# Side-chain swaps in a minibinder against a Vibrio vulnificus DUF6795 domain-containing protein

Target sequence: MNKYVLSPEISGHLTLDGKILENKEIYLECGFLKYRYNDETKTDLNGYFHFDPMIHSQWLKKSPLNQSYSYIGIYIIIEKEKIYLWESLFGYNQPFDFIVNNLKNLNCDLSTSEYLYYFKNTIVPNGVDLMLLSRCDIKGYKRREKYESI

Starting binder sequence: QKFQYEIILEIALELLEQSSGSSKKETIAEIKNILKEGPDPKEIAERLFDIARKLIREINEVLEEEEEQ

This is the structural model for those sequences.
Amino acid sequence: MNKYVLSPEISGHLTLDGKILENKEIYLECGFLKYRYNDETKTDLNGYFHFDPMIHSQWLKKSPLNQSYSYIGIYIIIEKEKIYLWESLFGYNQPFDFIVNNLKNLNCDLSTSEYLYYFKNTIVPNGVDLMLLSRCDIKGYKRREKYESI
Amino acid sequence: QKFQYEIILEIALELLEQSSGSSKKETIAEIKNILKEGPDPKEIAERLFDIARKLIREINEVLEEEEEQ
Repeated sequence: MNKYVLSPEISGHLTLDGKILENKEIYLECGFLKYRYNDETKTDLNGYFHFDPMIHSQWLKKSPLNQSYSYIGIYIIIEKEKIYLWESLFGYNQPFDFIVNNLKNLNCDLSTSEYLYYFKNTIVPNGVDLMLLSRCDIKGYKRREKYESI
Repeated sequence: QKFQYEIILEIALELLEQSSGSSKKETIAEIKNILKEGPDPKEIAERLFDIARKLIREINEVLEEEEEQ
């Protein structure tokens, strides 16, 4: 039995143009390949939200058709539109420090532009840089670029 | 050594196999164009990352619709 951490514990603070958004539903999508998990929470009176860790268990460690990926998507819904606070997709299913450290104390403002953040791969020596798309205040990145959808 | 885009390409192709969207052929053509156009591996990785995210969102939306039924 192999266990995969699909999402670490998540805690954060949600604002819109500096104003606290209380009692706002926030959604979590995570998983890899055919295993998809969802969760939801609400901001409290001070705009704070929290998700418990999400763990998946499977029998086979690895197969060509079951490559390990890690997807984490955090979004809210405004007027029937999903607005993402965080999207990460990696070809490694391992708990990277930058993921854990940023997700445990997110500060997200809906008026902020999305940026594509690049992180040094600290688990695989000389590994390719890791990408994260977010409108939250992200720390520990190597560089960032303002996101323009193609 | 693998380029960053090669890992993201593998993910995108796997997601395409799971995709039930009507734009599957268009997405394959877009991937082929990206690979043909660019000698810049960083730009290729960024464009493929965008495609992979869109595929995941499409898959999740289909699954949400099936659960509501």

All structures and binding outcomes here come from computation, and none has been measured.

## Helix 3 and the target's strands

The first trial makes the swap R57P in the starting binder, which serves as the template. Arg57, in helix 3, rests on the target's Tyr84 and forms a salt bridge with its Glu87. The predicted outcome is a large decline in binding, with no reliable placement on the target. Proline cannot form the salt bridge and probably distorts the helix too.

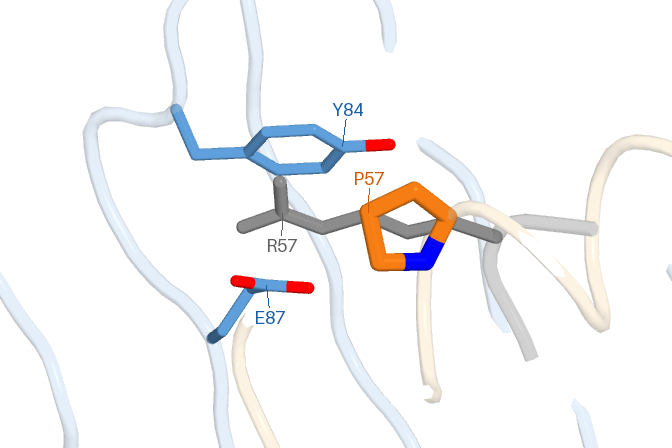
R57P laid onto the earlier pose near Tyr84 and Glu87, with the old side chain gray, the new one orange and target residues blue. Only one of the repeated predictions is pictured each time, with dashes for its possible hydrogen bonds; a bond that most other predictions lack is treated as absent in the text.

E46Q changes a helix 3 glutamate that lies against the target's Leu116 and Tyr118, hydrogen-bonds to Tyr118 and sits near the like-charged Glu145. The binder is now predicted to bind less readily. Gln46 hydrogen-bonds to both Tyr118 and Glu145 but no longer packs against the tyrosine, a loss that may outweigh the relief of repulsion.

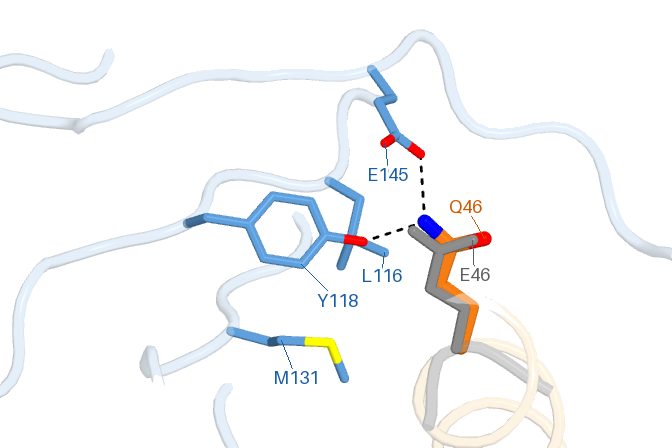
E46Q with target residues Leu116, Tyr118, Met131 and Glu145.

One turn along, Asp50 hydrogen-bonds to the target's Tyr147. The D50L swap does not appreciably alter predicted affinity, so the template stands. Leucine leans on the same tyrosine, apparently an even trade of polar for nonpolar contact.

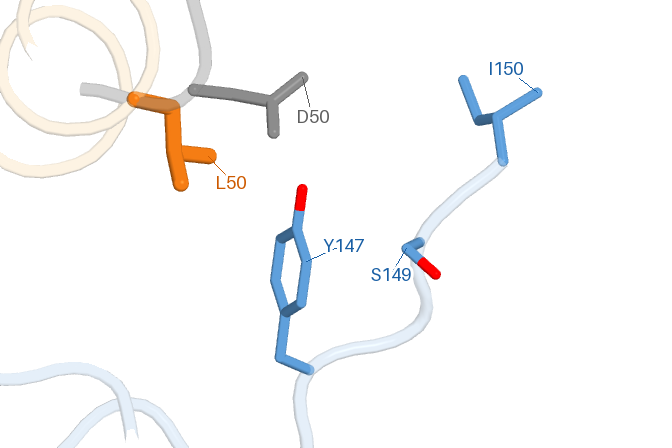
D50L with target residues Tyr147, Ser149 and Ile150.

K42Q replaces a lysine early in helix 3 whose positive charge sits close to the target's Arg143. It seems to enhance computed affinity, and the variant becomes the template. Gln42 meets the target's Tyr118 and Asp129 and hydrogen-bonds to the Asp129 backbone. The gain probably comes from shedding a repulsive charge while having the reach to make these contacts.

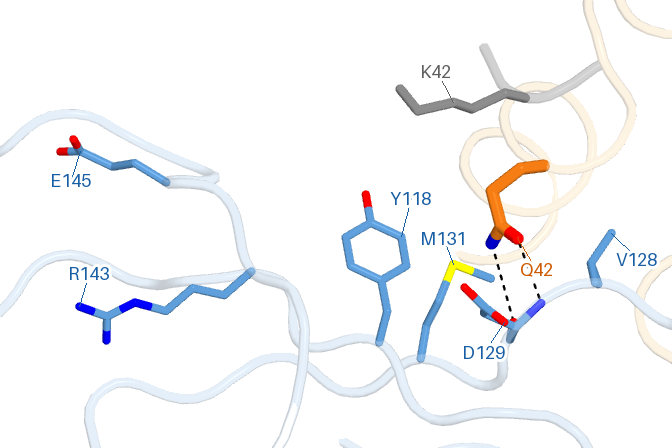
K42Q with target residues Tyr118, Val128, Asp129, Met131, Arg143 and Glu145.

## Helix 1 and the ends of helix 3

In helix 1, Glu14 only grazes the target's Gln67 and Ser68. Set against the template, the E14L variant is predicted to be a roughly equivalent binder and is not kept. Leu14 finds the target's Tyr69, but this contact seems to add little.

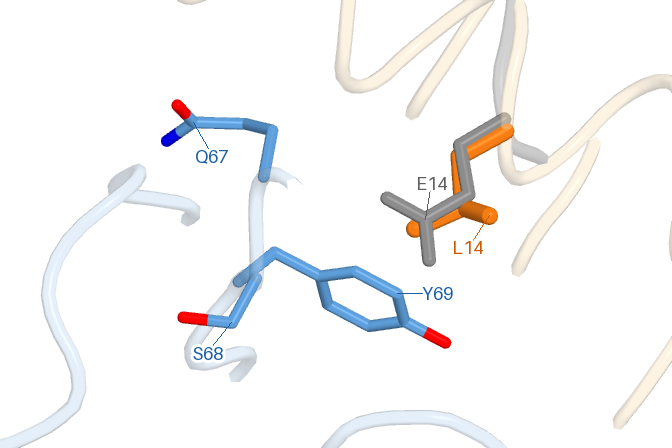
E14L with target residues Gln67, Ser68 and Tyr69.

The next trial is E10A+I11P+Q42L+E64R. In helix 1, Glu10 has no lasting contact and Ile11 touches the target's Tyr69 and Leu89. Gln42 has its backbone hydrogen bond, and Glu64, late in helix 3, pairs with the target's Lys82 near its Glu29. Predicted affinity stays about where it was, as does the template.

Ala10 makes no steady contact either. Leu42 loses the hydrogen bond, and Arg64 faces Lys82 with a like charge. However, Pro11 keeps the old partners and adds the target's Gly91, to which the binder's Ile7 makes a backbone hydrogen bond. Gains and losses may cancel.

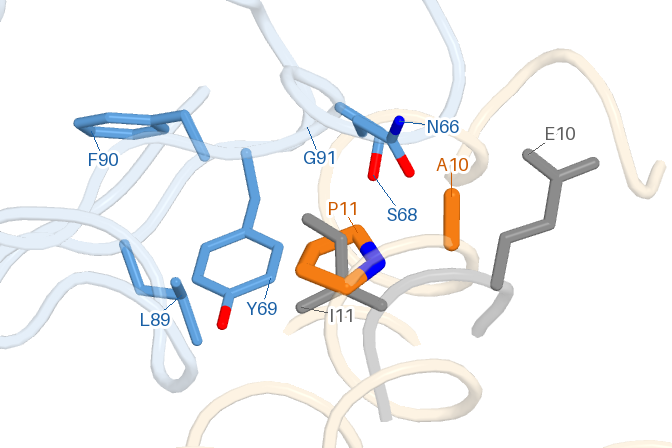
I11P and E10A with target residues including Tyr69, Leu89, Phe90 and Gly91.

Q42M+E46M+L63F+E64L puts nonpolar side chains along helix 3. In this template, Gln42 hydrogen-bonds to the target's Asp129, Glu46 bonds to Tyr118 and pairs with Arg144, Leu63 lies against Arg36, and Glu64 pairs with Lys82. The modelled outcome is a decline in binding. Both methionines touch the target's Met131, but the hydrogen bonds and salt bridges of the old residues vanish, and Phe63 and Leu64 hardly reach the target. The lost polar contacts are a plausible cause, though no single swap can be blamed.

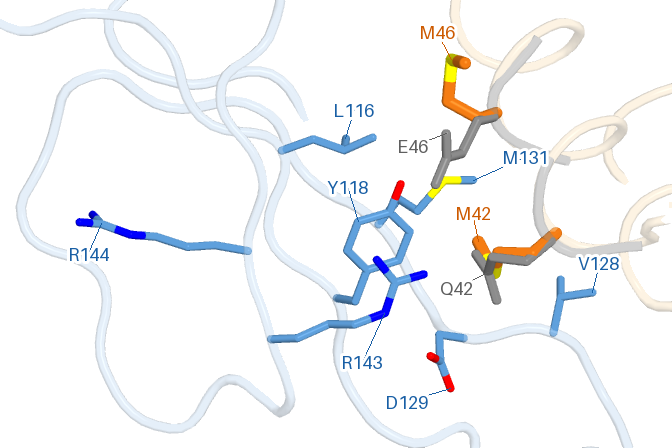
Q42M and E46M with target residues including Tyr118, Asp129, Met131 and Arg144.

Q18Y alters a helix 1 glutamine that hydrogen-bonds to the target's Arg36. The binder is expected to bind much as before, and the swap is left behind. Tyr18 settles against the target's Leu33 and Lys34, while Arg36 trades its hydrogen bond with the binder's Asn60 for a salt bridge with the binder's Glu67. This edge seems to accept several arrangements.

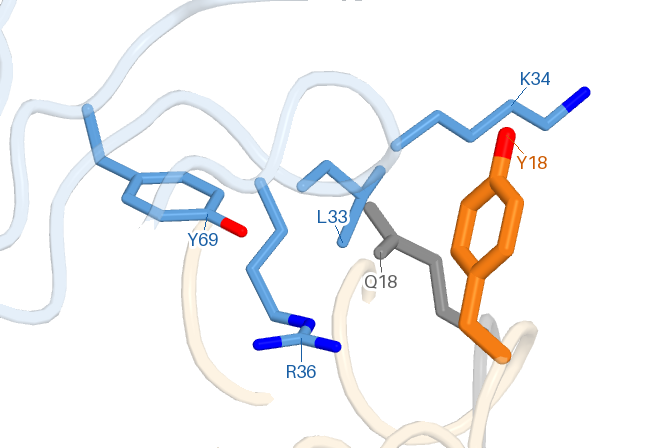
Q18Y with target residues Leu33, Lys34, Arg36 and Tyr69.

## The middle of helix 3 and its neighbours

Ile56 sits against the target's Tyr71 and Leu89. Shortening it with I56V has little effect on predicted affinity, and the template is unchanged. Valine keeps both partners, which suggests that the extra carbon is dispensable.

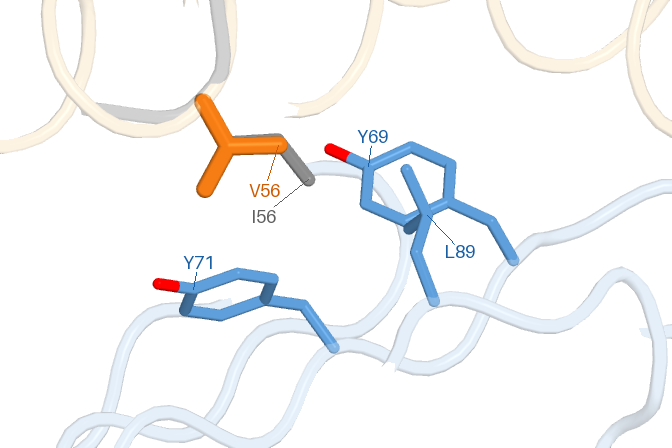
I56V with target residues Tyr69, Tyr71 and Leu89.

I11W+L15M+R57V+E64Y changes Ile11 and Leu15, which both touch the target's Tyr69, and removes the salt bridges from Arg57 to the target's Glu87 and from Glu64 to its Lys82. The set seems to diminish modelled affinity. The binder shifts: Trp11 lies along target residues Gln67 to Tyr69, Met15 moves to Lys34, Val57 keeps only Tyr84, and Tyr64 makes scant contact. Either the tryptophan's bulk or the missing charge pairs could be responsible.

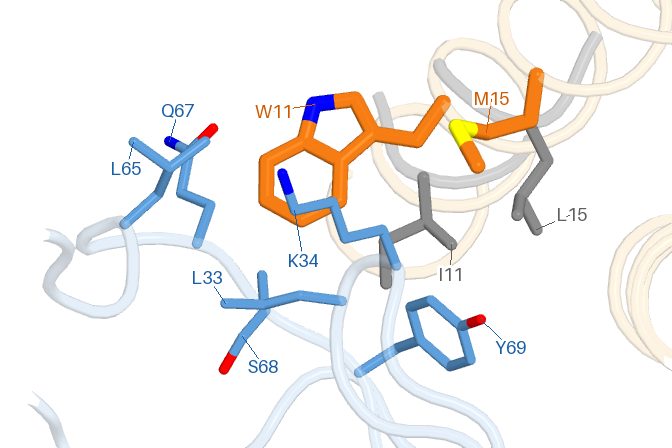
I11W and L15M, with the old binder laid onto the new pose, near target residues including Lys34, Gln67, Ser68 and Tyr69.

A45M+F49H+R53M+I59K runs along helix 3. Ala45 touches the target's Val128, and Phe49 nestles among its Leu89, Leu116, Met131, Leu132 and Leu133. Arg53 contacts the target's Leu133 and pairs with Glu87, while Ile59 skims Arg36. The variant is predicted to be a weaker binder than the template. Met45 adds contact with Met131 and Lys59 bonds to the target's Leu33 backbone, but Met53 loses the salt bridge and Leu133, and His49 retains only Met131. A smaller, polar ring probably suits this hydrophobic patch poorly, although the swaps are not separated.

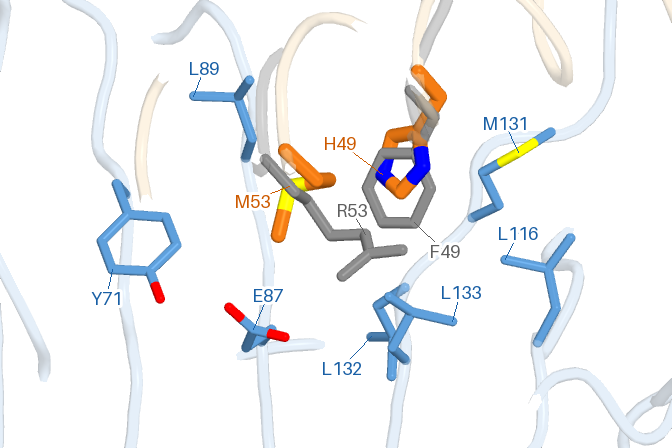
R53M and F49H with target residues including Glu87, Leu89, Leu116, Met131 and Leu133.

F49L changes only the phenylalanine in that patch. With it, predicted affinity falls steeply. Leu49 keeps the target's Leu89 and Met131 but loses Leu116, Leu132 and Leu133, and the binder's grip around the target's Val128 loosens. Hydrophobic character alone appears insufficient: the site seems to need the breadth of the phenyl ring.

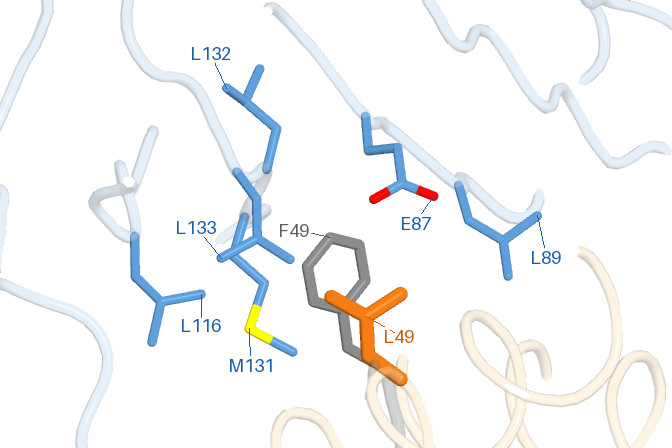
F49L with target residues Glu87, Leu89, Leu116, Met131, Leu132 and Leu133.

## The N-terminal segment and helix 3

Q4G+N33R+P41D+I56V includes Gln4, in the binder's opening loop, which hydrogen-bonds to the backbone of the target's Asn126 and Val128. Asn33 in helix 2 has no stable contact, Pro41 brushes Val128, and Ile56 rests on the target's Tyr71 and Leu89. The computed outcome is a decline in binding.

The binder repositions, with Gly4 bonding to the Leu89 backbone and both Ile11 and Leu15 leaving the target's Tyr69. Arg33 and Asp41 make little or no contact, and Val56 adds the target's Phe32. Since I56V alone was neutral, the other swaps are likelier causes, perhaps through a loosened loop.

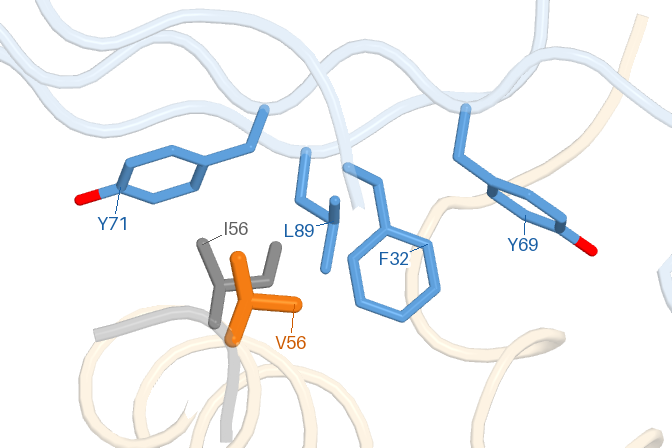
I56V with target residues Phe32, Tyr69, Tyr71 and Leu89.

Q42N shortens by one carbon the glutamine that reaches the target's Tyr118 and Asp129. The binder is now predicted to bind far less readily. Asn42 only skims the target's Tyr118 and Arg143, and the backbone hydrogen bond is gone. Asparagine is also uncharged, so reach seems to matter here as well as charge.

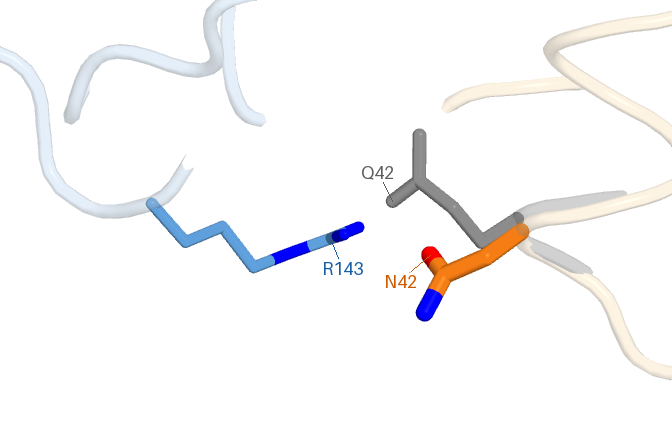
Q42N, with the old binder laid onto the new pose, near the target's Arg143.

P41K+E46R+A52R+I56L alters Pro41 and Ala52, which lightly touch the target's Val128 and Leu89 respectively, along with Glu46, bonded to its Tyr118 and Arg144, and Ile56, against its Tyr71 and Leu89. Together the swaps sharply decrease expected affinity. Arg46 and Arg52 pair with the target's Glu145 and Glu87, but the binder shifts, position 46 loses Tyr118, and Lys41 and Leu56 have only glancing contact. The new salt bridges apparently cannot make up for disturbed packing.

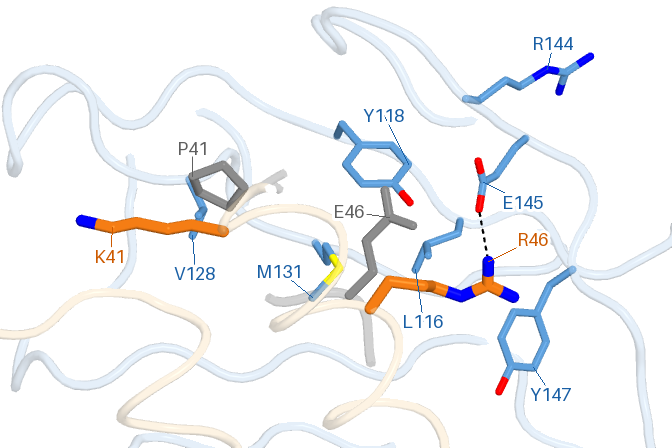
E46R and P41K with target residues including Tyr118, Val128, Arg144 and Glu145.

P41M+Q42V+I56M+N60K revisits Pro41 by the target's Val128, Gln42 on Asp129 and Ile56 on Tyr71, and also changes Asn60, which hydrogen-bonds to the target's Glu29 and Arg36. The set seems to diminish computed affinity greatly. No dependable binding arrangement emerges, so contacts cannot explain the result. Valine's short reach and a lysine near Arg36 are possible liabilities.

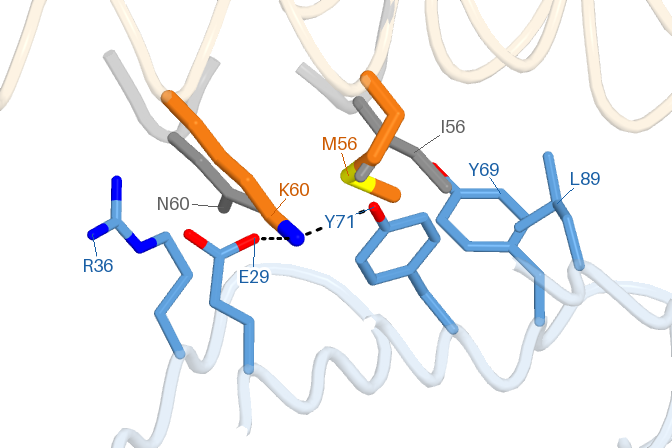
N60K and I56M with target residues Glu29, Arg36, Tyr69, Tyr71 and Leu89.

In Q4P+A45G+D50L+R53I, the outgoing Gln4 bonds to the target's Asn126 and Val128, Ala45 touches Val128, and Asp50 has no steady partner in this template. Arg53 contacts the target's Leu133 and pairs with Glu87, but lies near the like-charged Lys146. The variant is predicted to be a stronger binder and becomes the template.

Pro4 meets the target's Gly127 and keeps the backbone bond to Val128, which the binder's Tyr5 now touches as Gly45 recedes. Leu50 rests on the target's Tyr147, and Ile53 contacts Glu87, Leu89 and Leu133. A stiffer loop and a wider hydrophobic face beside Phe49 may both help. No swap can take the credit, and D50L alone was neutral on the starting binder.

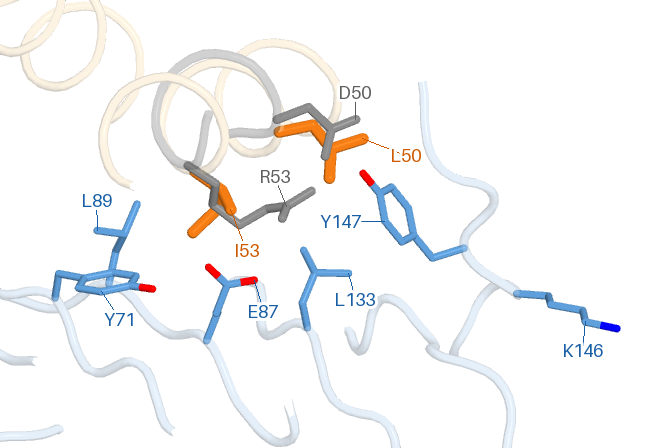
R53I and D50L with target residues including Glu87, Leu89, Leu133, Lys146 and Tyr147.

Ile7, in helix 1, lies against the target's Ile123 and Val124. With I7Q, predicted affinity falls. The binder shifts, Gln7 hydrogen-bonds to the target's Tyr69 and the Leu65 backbone, and Pro4 and Tyr5 lose their hold on Val128. A nonpolar residue here probably helps keep the N-terminal segment in place.

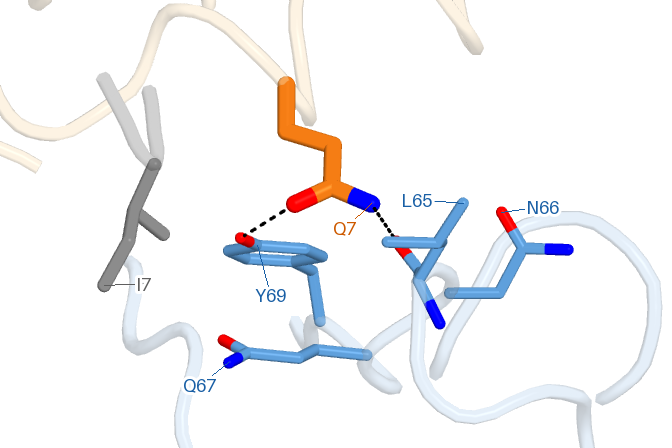
I7Q, with the old binder laid onto the new pose, near target residues Leu65, Asn66, Gln67 and Tyr69.

## What this target wants from a binder

The best design carries K42Q together with Q4P+A45G+D50L+R53I. It is predicted to bind far better than the starting binder, through a confidently modelled interface.

Final binder sequence: QKFPYEIILEIALELLEQSSGSSKKETIAEIKNILKEGPDPQEIGERLFLIAIKLIREINEVLEEEEEQ

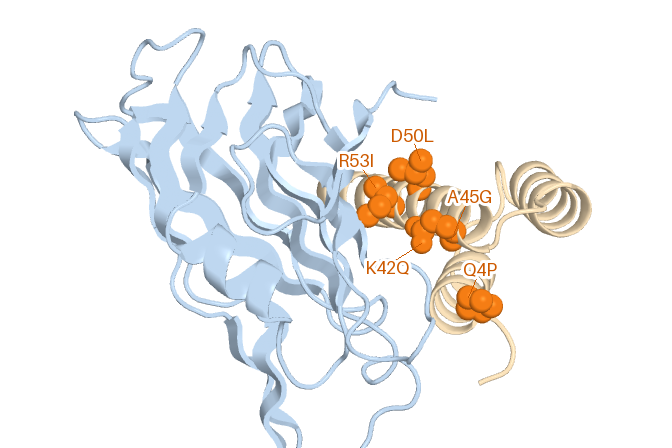
The final complex, with the target pale blue, the binder pale orange and side chains that differ from the start as orange spheres.

The predictions favor a hydrophobic centre on helix 3. Phenylalanine at binder position 49 spans the target's Leu89, Leu116 and Met131 to Leu133, and isoleucine or valine at 56 meets Tyr71. Leu50 and Ile53 extend this face, though their benefit appears only within a group of swaps.

Around that centre, the predictions favor well-placed polar side chains: Gln42 reaching the target's Asp129 backbone, Glu46 against Tyr118, and Arg57 paired with Glu87. The best design also keeps Asn60 bonded to the target's Glu29 and Glu64 paired with Lys82, neither tested alone. At the N-terminal end, a nonpolar residue at 7 suits the target's Ile123 and Val124, with the binder's loop lying along Val128. Positions 14 and 18 look more forgiving.

The swaps to avoid, by these predictions, are a smaller side chain at 49, lysine or asparagine at 42, replacement of Glu46, proline at 57 and glutamine at 7. New salt bridges or nonpolar contacts are not favored when they cost the binder its established packing.